# Tuning a minibinder against a Sharpea Hpt domain

A phenylalanine, next in sequence to a histidine, lends its aromatic ring to a mostly helical site on the target, an Hpt domain-containing protein from Sharpea. The binder is a 75-residue minibinder.

Target sequence: MKREDCILHGINYDDGVHRVVDNEELYQHFLKIFPQDPSYYELVNALASKKAEEAFQAAHKLKGVAANLSLDALYKPVCILVEELRRHDLSHIDQSFPPVKKAYVDIVDFITHSS

Starting binder sequence: DDEEEDQALLEFFLELMDVLRDVEESEDVEDEDVETVRRIVSKFAGRVSARIIAKLVKVVLLRFIRRRLRRRLRQ

Computed backbone of the complex, before any changes:
Amino acid sequence: MKREDCILHGINYDDGVHRVVDNEELYQHFLKIFPQDPSYYELVNALASKKAEEAFQAAHKLKGVAANLSLDALYKPVCILVEELRRHDLSHIDQSFPPVKKAYVDIVDFITHSS
Amino acid sequence: DDEEEDQALLEFFLELMDVLRDVEESEDVEDEDVETVRRIVSKFAGRVSARIIAKLVKVVLLRFIRRRLRRRLRQ
Repeated sequence: MKREDCILHGINYDDGVHRVVDNEELYQHFLKIFPQDPSYYELVNALASKKAEEAFQAAHKLKGVAANLSLDALYKPVCILVEELRRHDLSHIDQSFPPVKKAYVDIVDFITHSS
Repeated sequence: DDEEEDQALLEFFLELMDVLRDVEESEDVEDEDVETVRRIVSKFAGRVSARIIAKLVKVVLLRFIRRRLRRRLRQ
């Protein structure tokens, strides 16, 4: 994966490499395994079942993953969704979830095609 | 196999980074934070290669040291 392409897809490459003490190869390895993290699908399933607490837990986990891997394009919309779900407020999901889905799909598609 | 090893590696990384995030939010590194890192290492020993464990623990410990130095300089 090229640094410039990561940035175009909302991955803060320099911050991510910095978090692993400038070990670029290790950071790229973590990006490649990110699609295996179950948090996004746990979130989708919990939202479909209208289980607010489970949805909050899944979104909070996904927020942590995005923060730790410097996936800024995913992190920002997830933060909004997490605060709604913390309050068990499902009335804005139609507005707050689509940006999370778009960012997740964009990042996963990019990672999957960048081997 | 490779999928189980990769999943264990991601879990290990995320647990370590969560400790760092909690430390950065509190502005302190306590003995309990060091104990938490040791427990995480023990949990993943044998599931994640020792070389990768050493690299990631080094990242965490260097950030702990930097945090403690910053606090001492303020006093």

All structures and outcomes here are computed, and none has been checked by experiment. Each variant adds mutations to the working design, the best binder so far, and is compared with it. The starting design has no reliably modelled position on the target.

## D6N and L62V

Do D6N and L62V reduce the binder's predicted affinity? No, it seems to increase greatly. N6, in binder helix 1, lies against target I33 and Q36 and hydrogen-bonds to Q36, while V62, in helix 3, meets target V21. Either mutation could be responsible, and both enter the working design.

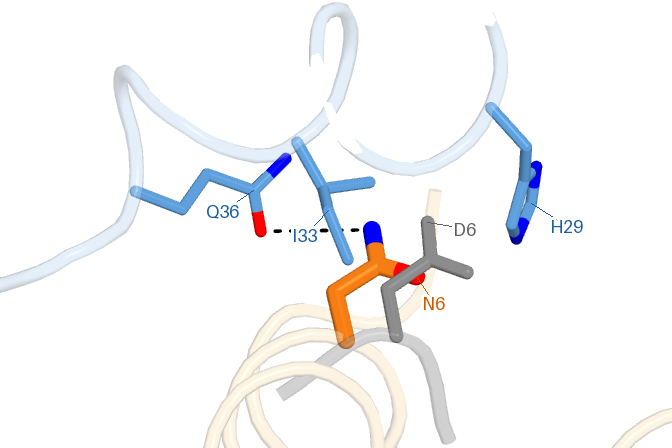
D6N is shown with target H29, I33 and Q36, with the old side chain gray, the new one orange and target residues blue. Dashes in these pictures mark polar contacts in a single prediction; the description keeps to bonds found in a majority of the models.

## F13L and L14M

True or false: the F13L and L14M variant would outperform the working design. False, they are predicted to tie. In helix 1, binder F13 contacts target F30, N68 and L69, whereas leucine reaches only F30. Binder M14 adds target G64 to that position's contacts with V65 and N68, perhaps compensating. Neither mutation is kept.

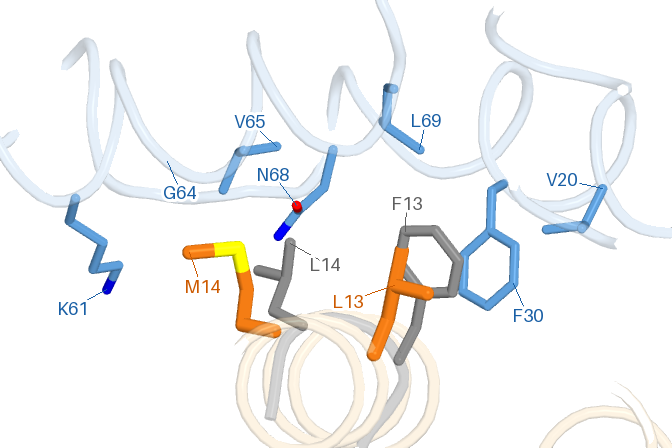
L14M and F13L are shown with target V20, F30, K61, G64, V65, N68 and L69.

## F13R and R66W

Do F13R and R66W make this a weaker binder? Yes, it is predicted to be far weaker, and it can no longer be placed reliably. Arginine at 13 may put a charge against nonpolar target F30 and L69. However, tryptophan replaces a helix 3 arginine that grazes target H18 and V21, and could also interfere. Both are dropped.

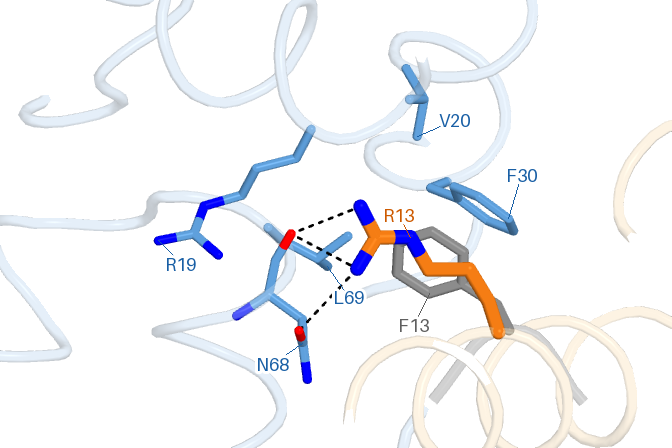
F13R is shown with target R19, V20, F30, N68 and L69.

## L9E and V59D

Does the L9E and V59D variant bind less well than the working design? Yes, far less well in the prediction. Binder L9 rests against target H29, F30 and I33, while glutamate only hydrogen-bonds to H29. Binder position 59 keeps target V21 but loses V20, and binder V62 and R63 both lose their packing against V21. Carboxylates probably suit these nonpolar patches poorly, and neither is retained.

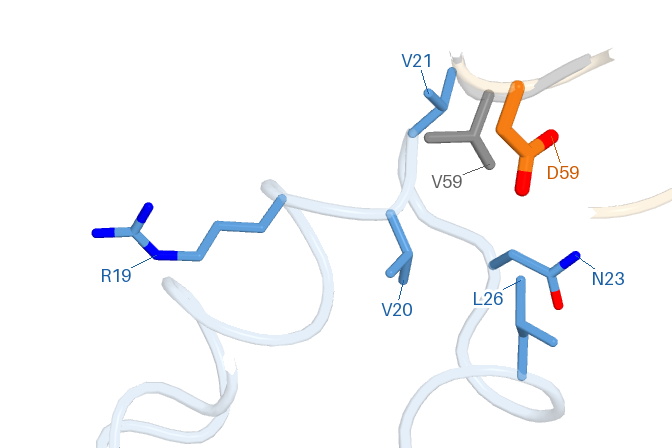
V59D is shown with target R19, V20, V21, N23 and L26.

## E35R

Should the E35R variant be considered a downgrade? No, it is modelled as a lateral move. Neither side chain at this helix 2 position steadily touches the target. Binder D18 and R21 gain hydrogen bonds to target N68 without evident benefit, so E35 stays.

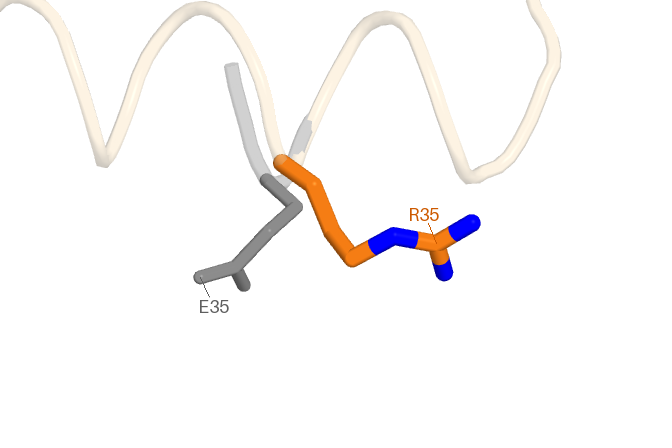
E35R is shown with no target residue near enough to draw.

## E3L and L61E

Is the effect of E3L and L61E on predicted affinity positive, negative or null? Positive. In helix 1, binder E3 only brushes target Q36, whereas leucine settles against it. Position 61, in helix 3, has no lasting target contact before or after. The new packing may explain the gain, though neither mutation is tested alone. Both are carried forward.

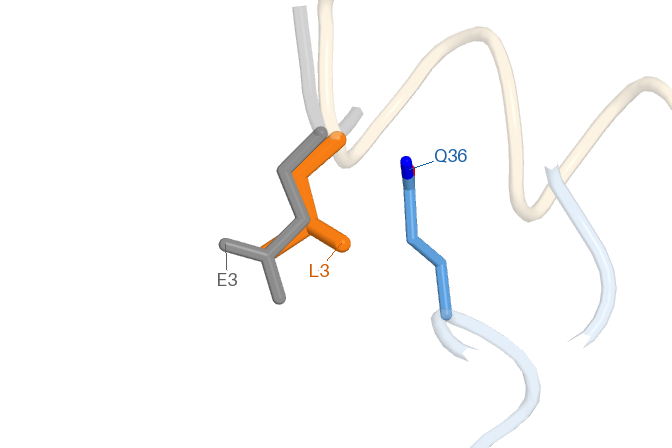
E3L is shown with target Q36.

## V59I

Does V59I reduce the binder's predicted affinity? Yes, it seems to decrease. Isoleucine touches target V20 and V21 just as valine does, but binder K55, a turn away, loses target L26. The extra methyl group may nudge helix 3 out of a close fit. Valine stays.

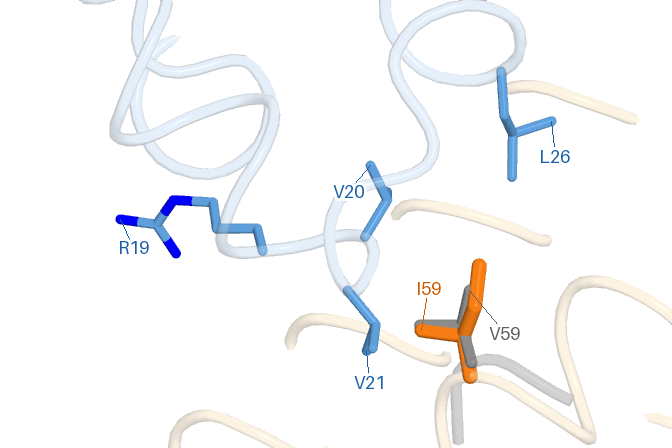
V59I is shown with target R19, V20, V21 and L26.

## R63E

True or false: the R63E variant would outperform the working design. False, it is expected to fall far short. Binder R63 hydrogen-bonds to the backbone of target R19 and lies against V21. Glutamate, shorter and unable to donate such a bond, only skims V21. Binder F13, K55 and V62 also lose target N68, L26 and V21, respectively, suggesting that the arginine steadies the wider interface. R63 stays.

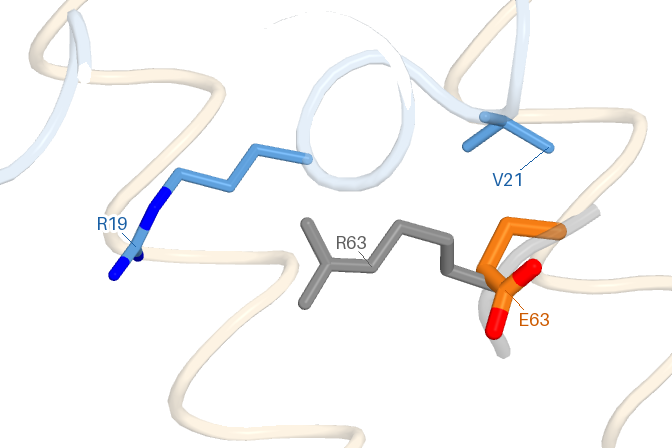
R63E is shown with target R19 and V21.

## D2E and K55Y

Do D2E and K55Y make this a weaker binder? Yes, a much weaker one by prediction. Binder loop position 2 grazes target Q36 either way. In helix 3, K55 leans on target L26, while tyrosine makes only glancing contact with target N23. That lost packing is the likelier cause, though the pairing leaves doubt. Neither is kept.

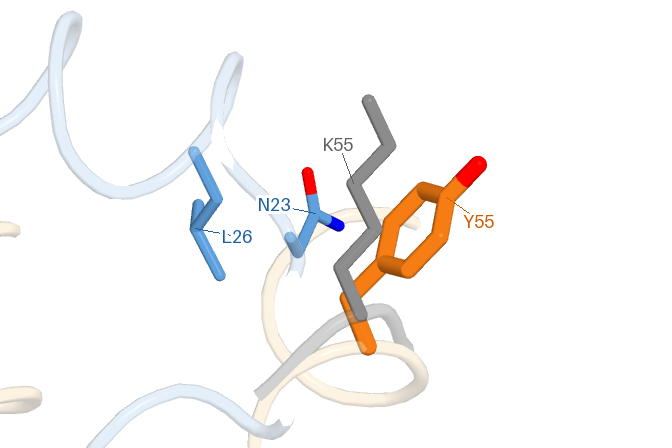
K55Y is shown with target N23 and L26.

## L3N and K55F

Does the L3N and K55F variant bind less well than the working design? Yes, its computed binding is far poorer. Binder F55 contacts target N23 and L26, but helix 1 loosens: N3 scarcely reaches target Q36, N6 loses its packing and hydrogen bond there, and L9 loses target I33. Either mutation could cause this, and both are dropped.

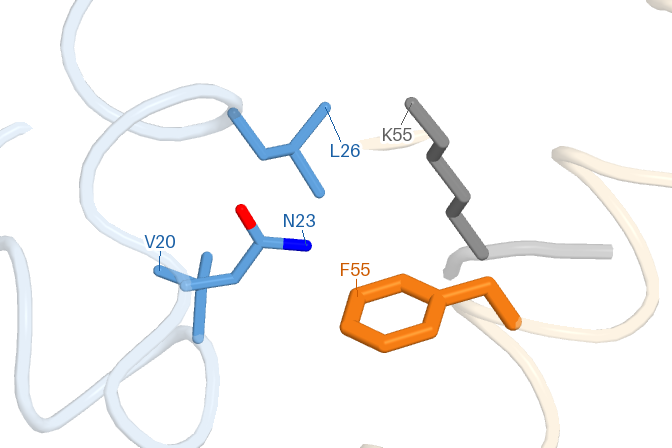
K55F is shown with target V20, N23 and L26.

## N6S

Should the N6S variant count as a downgrade? Yes, it is predicted to be one. Serine preserves the contact with target I33 but gives up both the packing and the hydrogen bond with target Q36. Although polar, it is probably too short to span both partners. N6 stays.

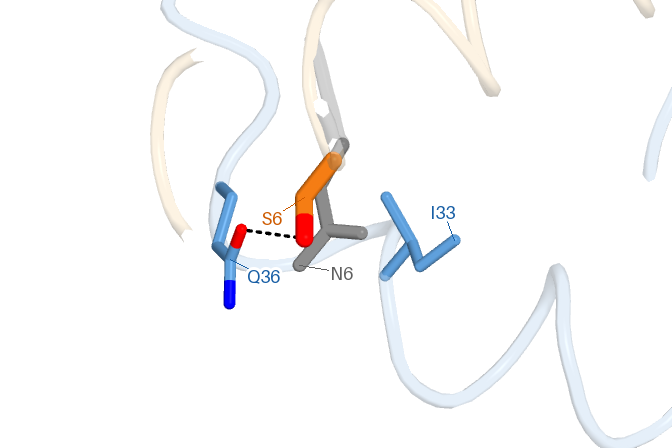
N6S is shown with target I33 and Q36.

## N6A

Is the effect of N6A on modelled affinity positive, negative or null? Negative. Alanine still touches target Q36, but its side chain cannot hydrogen-bond and it loses target I33. Together with serine, this suggests that asparagine supplies both reach and useful polarity. The working design is unchanged.

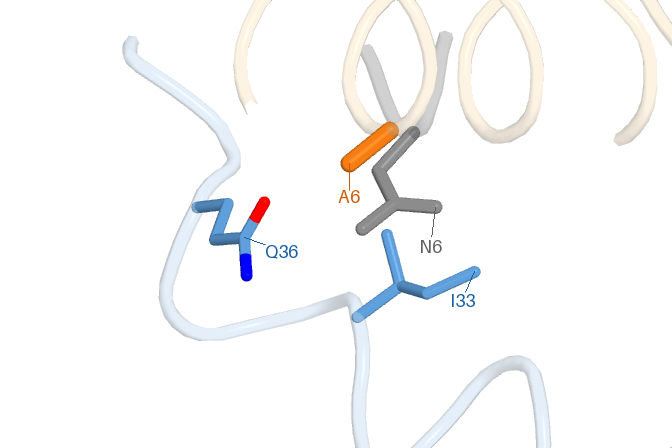
N6A is shown with target I33 and Q36.

## K55R

Does K55R reduce the binder's predicted affinity? No, it seems steady. Arginine maintains lysine's contact with target L26 and adds a salt bridge to target E25. Both have long, flexible stems suited to packing, and the new ion pair may barely repay the cost of displacing water. Lysine stays.

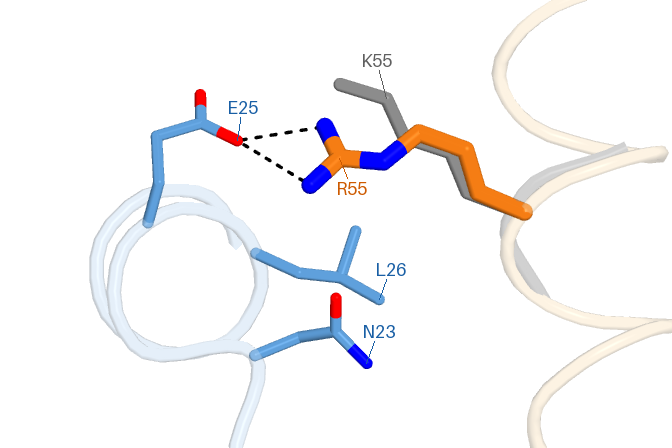
K55R is shown with target N23, E25 and L26.

## V62Y

True or false: the V62Y variant would outperform the working design. False, it is predicted to do far worse. Both side chains rest on target V21, so the contacts do not explain the drop. The ring may simply be too bulky beside this target loop. Valine is retained.

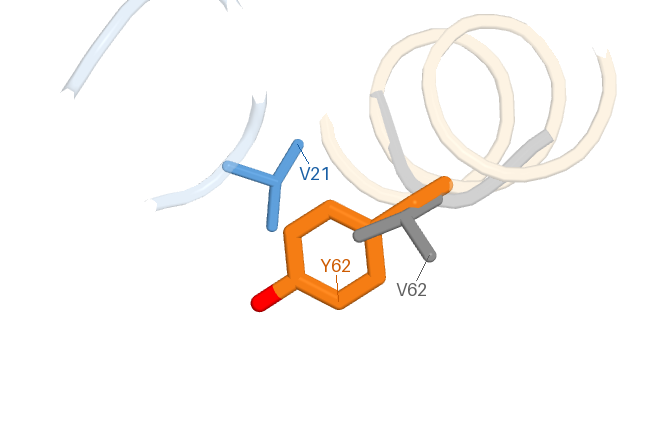
V62Y is shown with target V21.

## F13H and I52L

Do F13H and I52L make this a weaker binder? No, predicted binding is about the same. Binder H13 keeps target F30 and N68 but loses L69, and binder L14 shifts from target V65 and N68 to G64. Binder I52 brushes target H29, while leucine brushes both L26 and H29. Histidine's ring may partly stand in for phenylalanine's. Neither mutation is adopted.

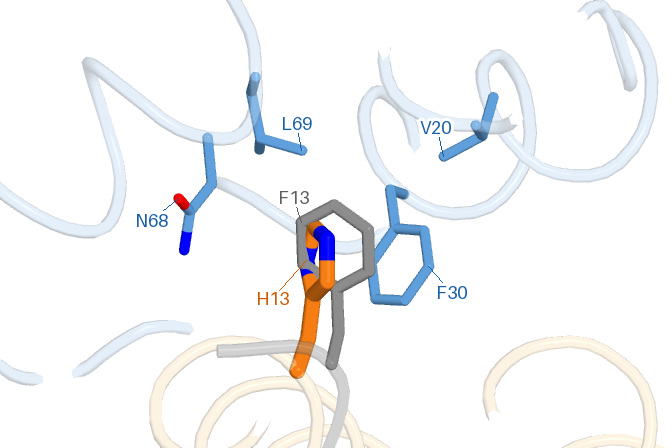
F13H is shown with target V20, F30, N68 and L69.

## L9A

Does the L9A variant bind less well than the working design? No, it is predicted to bind better. Leucine sits against target F30 and I33, which alanine hardly reaches. Meanwhile, binder I52 closes on target H29, and binder V59 loses target V21. The smaller side chain may let the helices settle more comfortably. L9A joins the working design.

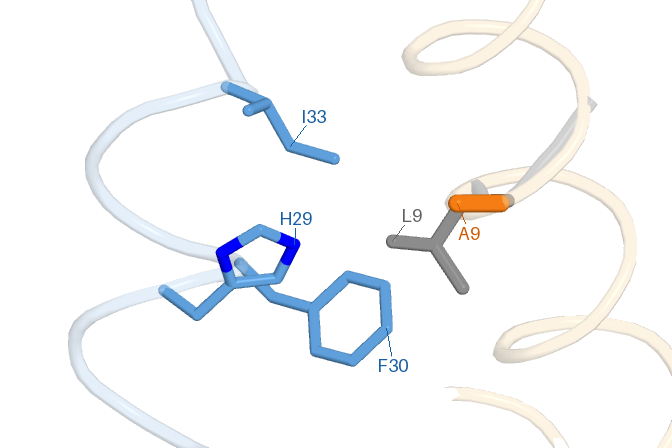
L9A is shown with target H29, F30 and I33.

## L69E

Is the L69E variant a downgrade? No, the prediction makes it essentially a sideways step. Binder position 69, in helix 3, has no persistent target contact with either side chain, which probably explains why it tolerates a charge. The mutation is not kept.

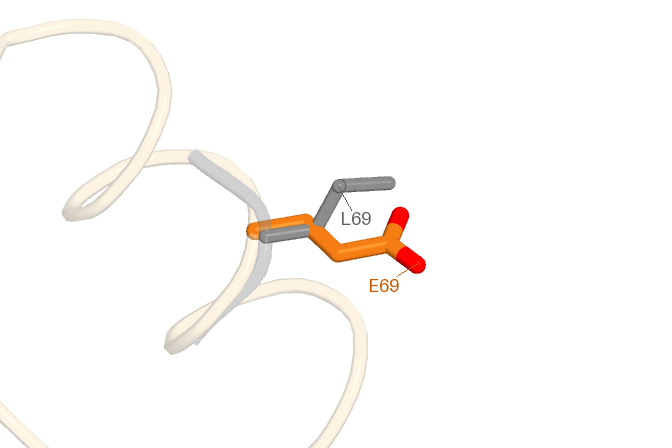
L69E is shown with no target residue close enough to include.

## The resulting design

The best design overall carries E3L, D6N, L9A, L61E and L62V. It is predicted to bind far better than the start, with a confidently modelled interface.

Final binder sequence: DDLEENQAALEFFLELMDVLRDVEESEDVEDEDVETVRRIVSKFAGRVSARIIAKLVKVVEVRFIRRRLRRRLRQ

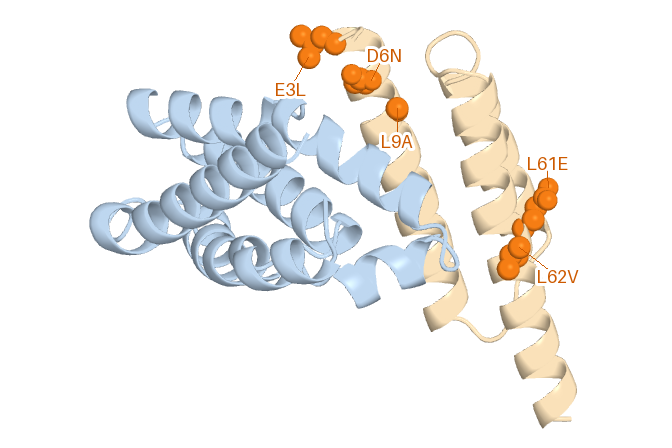
The whole final complex has the target in pale blue, the binder in pale orange and side chains that differ from the start as orange spheres.

## What this target wants from a binder

The predictions favor largely nonpolar packing from two helices, supported by well-placed hydrogen bonds. On binder helix 1, they prefer asparagine at 6, spanning target I33 and Q36, alanine over leucine at 9, and possibly leucine at 3. Position 13 faces target F30 and accepts phenylalanine or, in paired mutations, leucine or histidine. Binder Q7 hydrogen-bonds to the backbone of target Q36, L10 meets target D37, and L14 and M17 together cover target V65 and N68.

On helix 3, they favor lysine or arginine at 55 against target L26, compact valines at 59 and 62 against target V20 and V21, and arginine at 63 reaching the backbone of target R19. Binder R51 forms a salt bridge with target E25, while I52 and L56 together cover target L26, H29 and F30.

The predictions disfavor shortening position 6, enlarging 59 or 62, and reversing the charge at 63. Less certainly, because they come in pairs of mutations, charges at 9, 13 or 59 and aromatic rings at 55 also look best avoided. Extra contacts alone do not ensure better predicted binding: the fit of each side chain seems to matter more.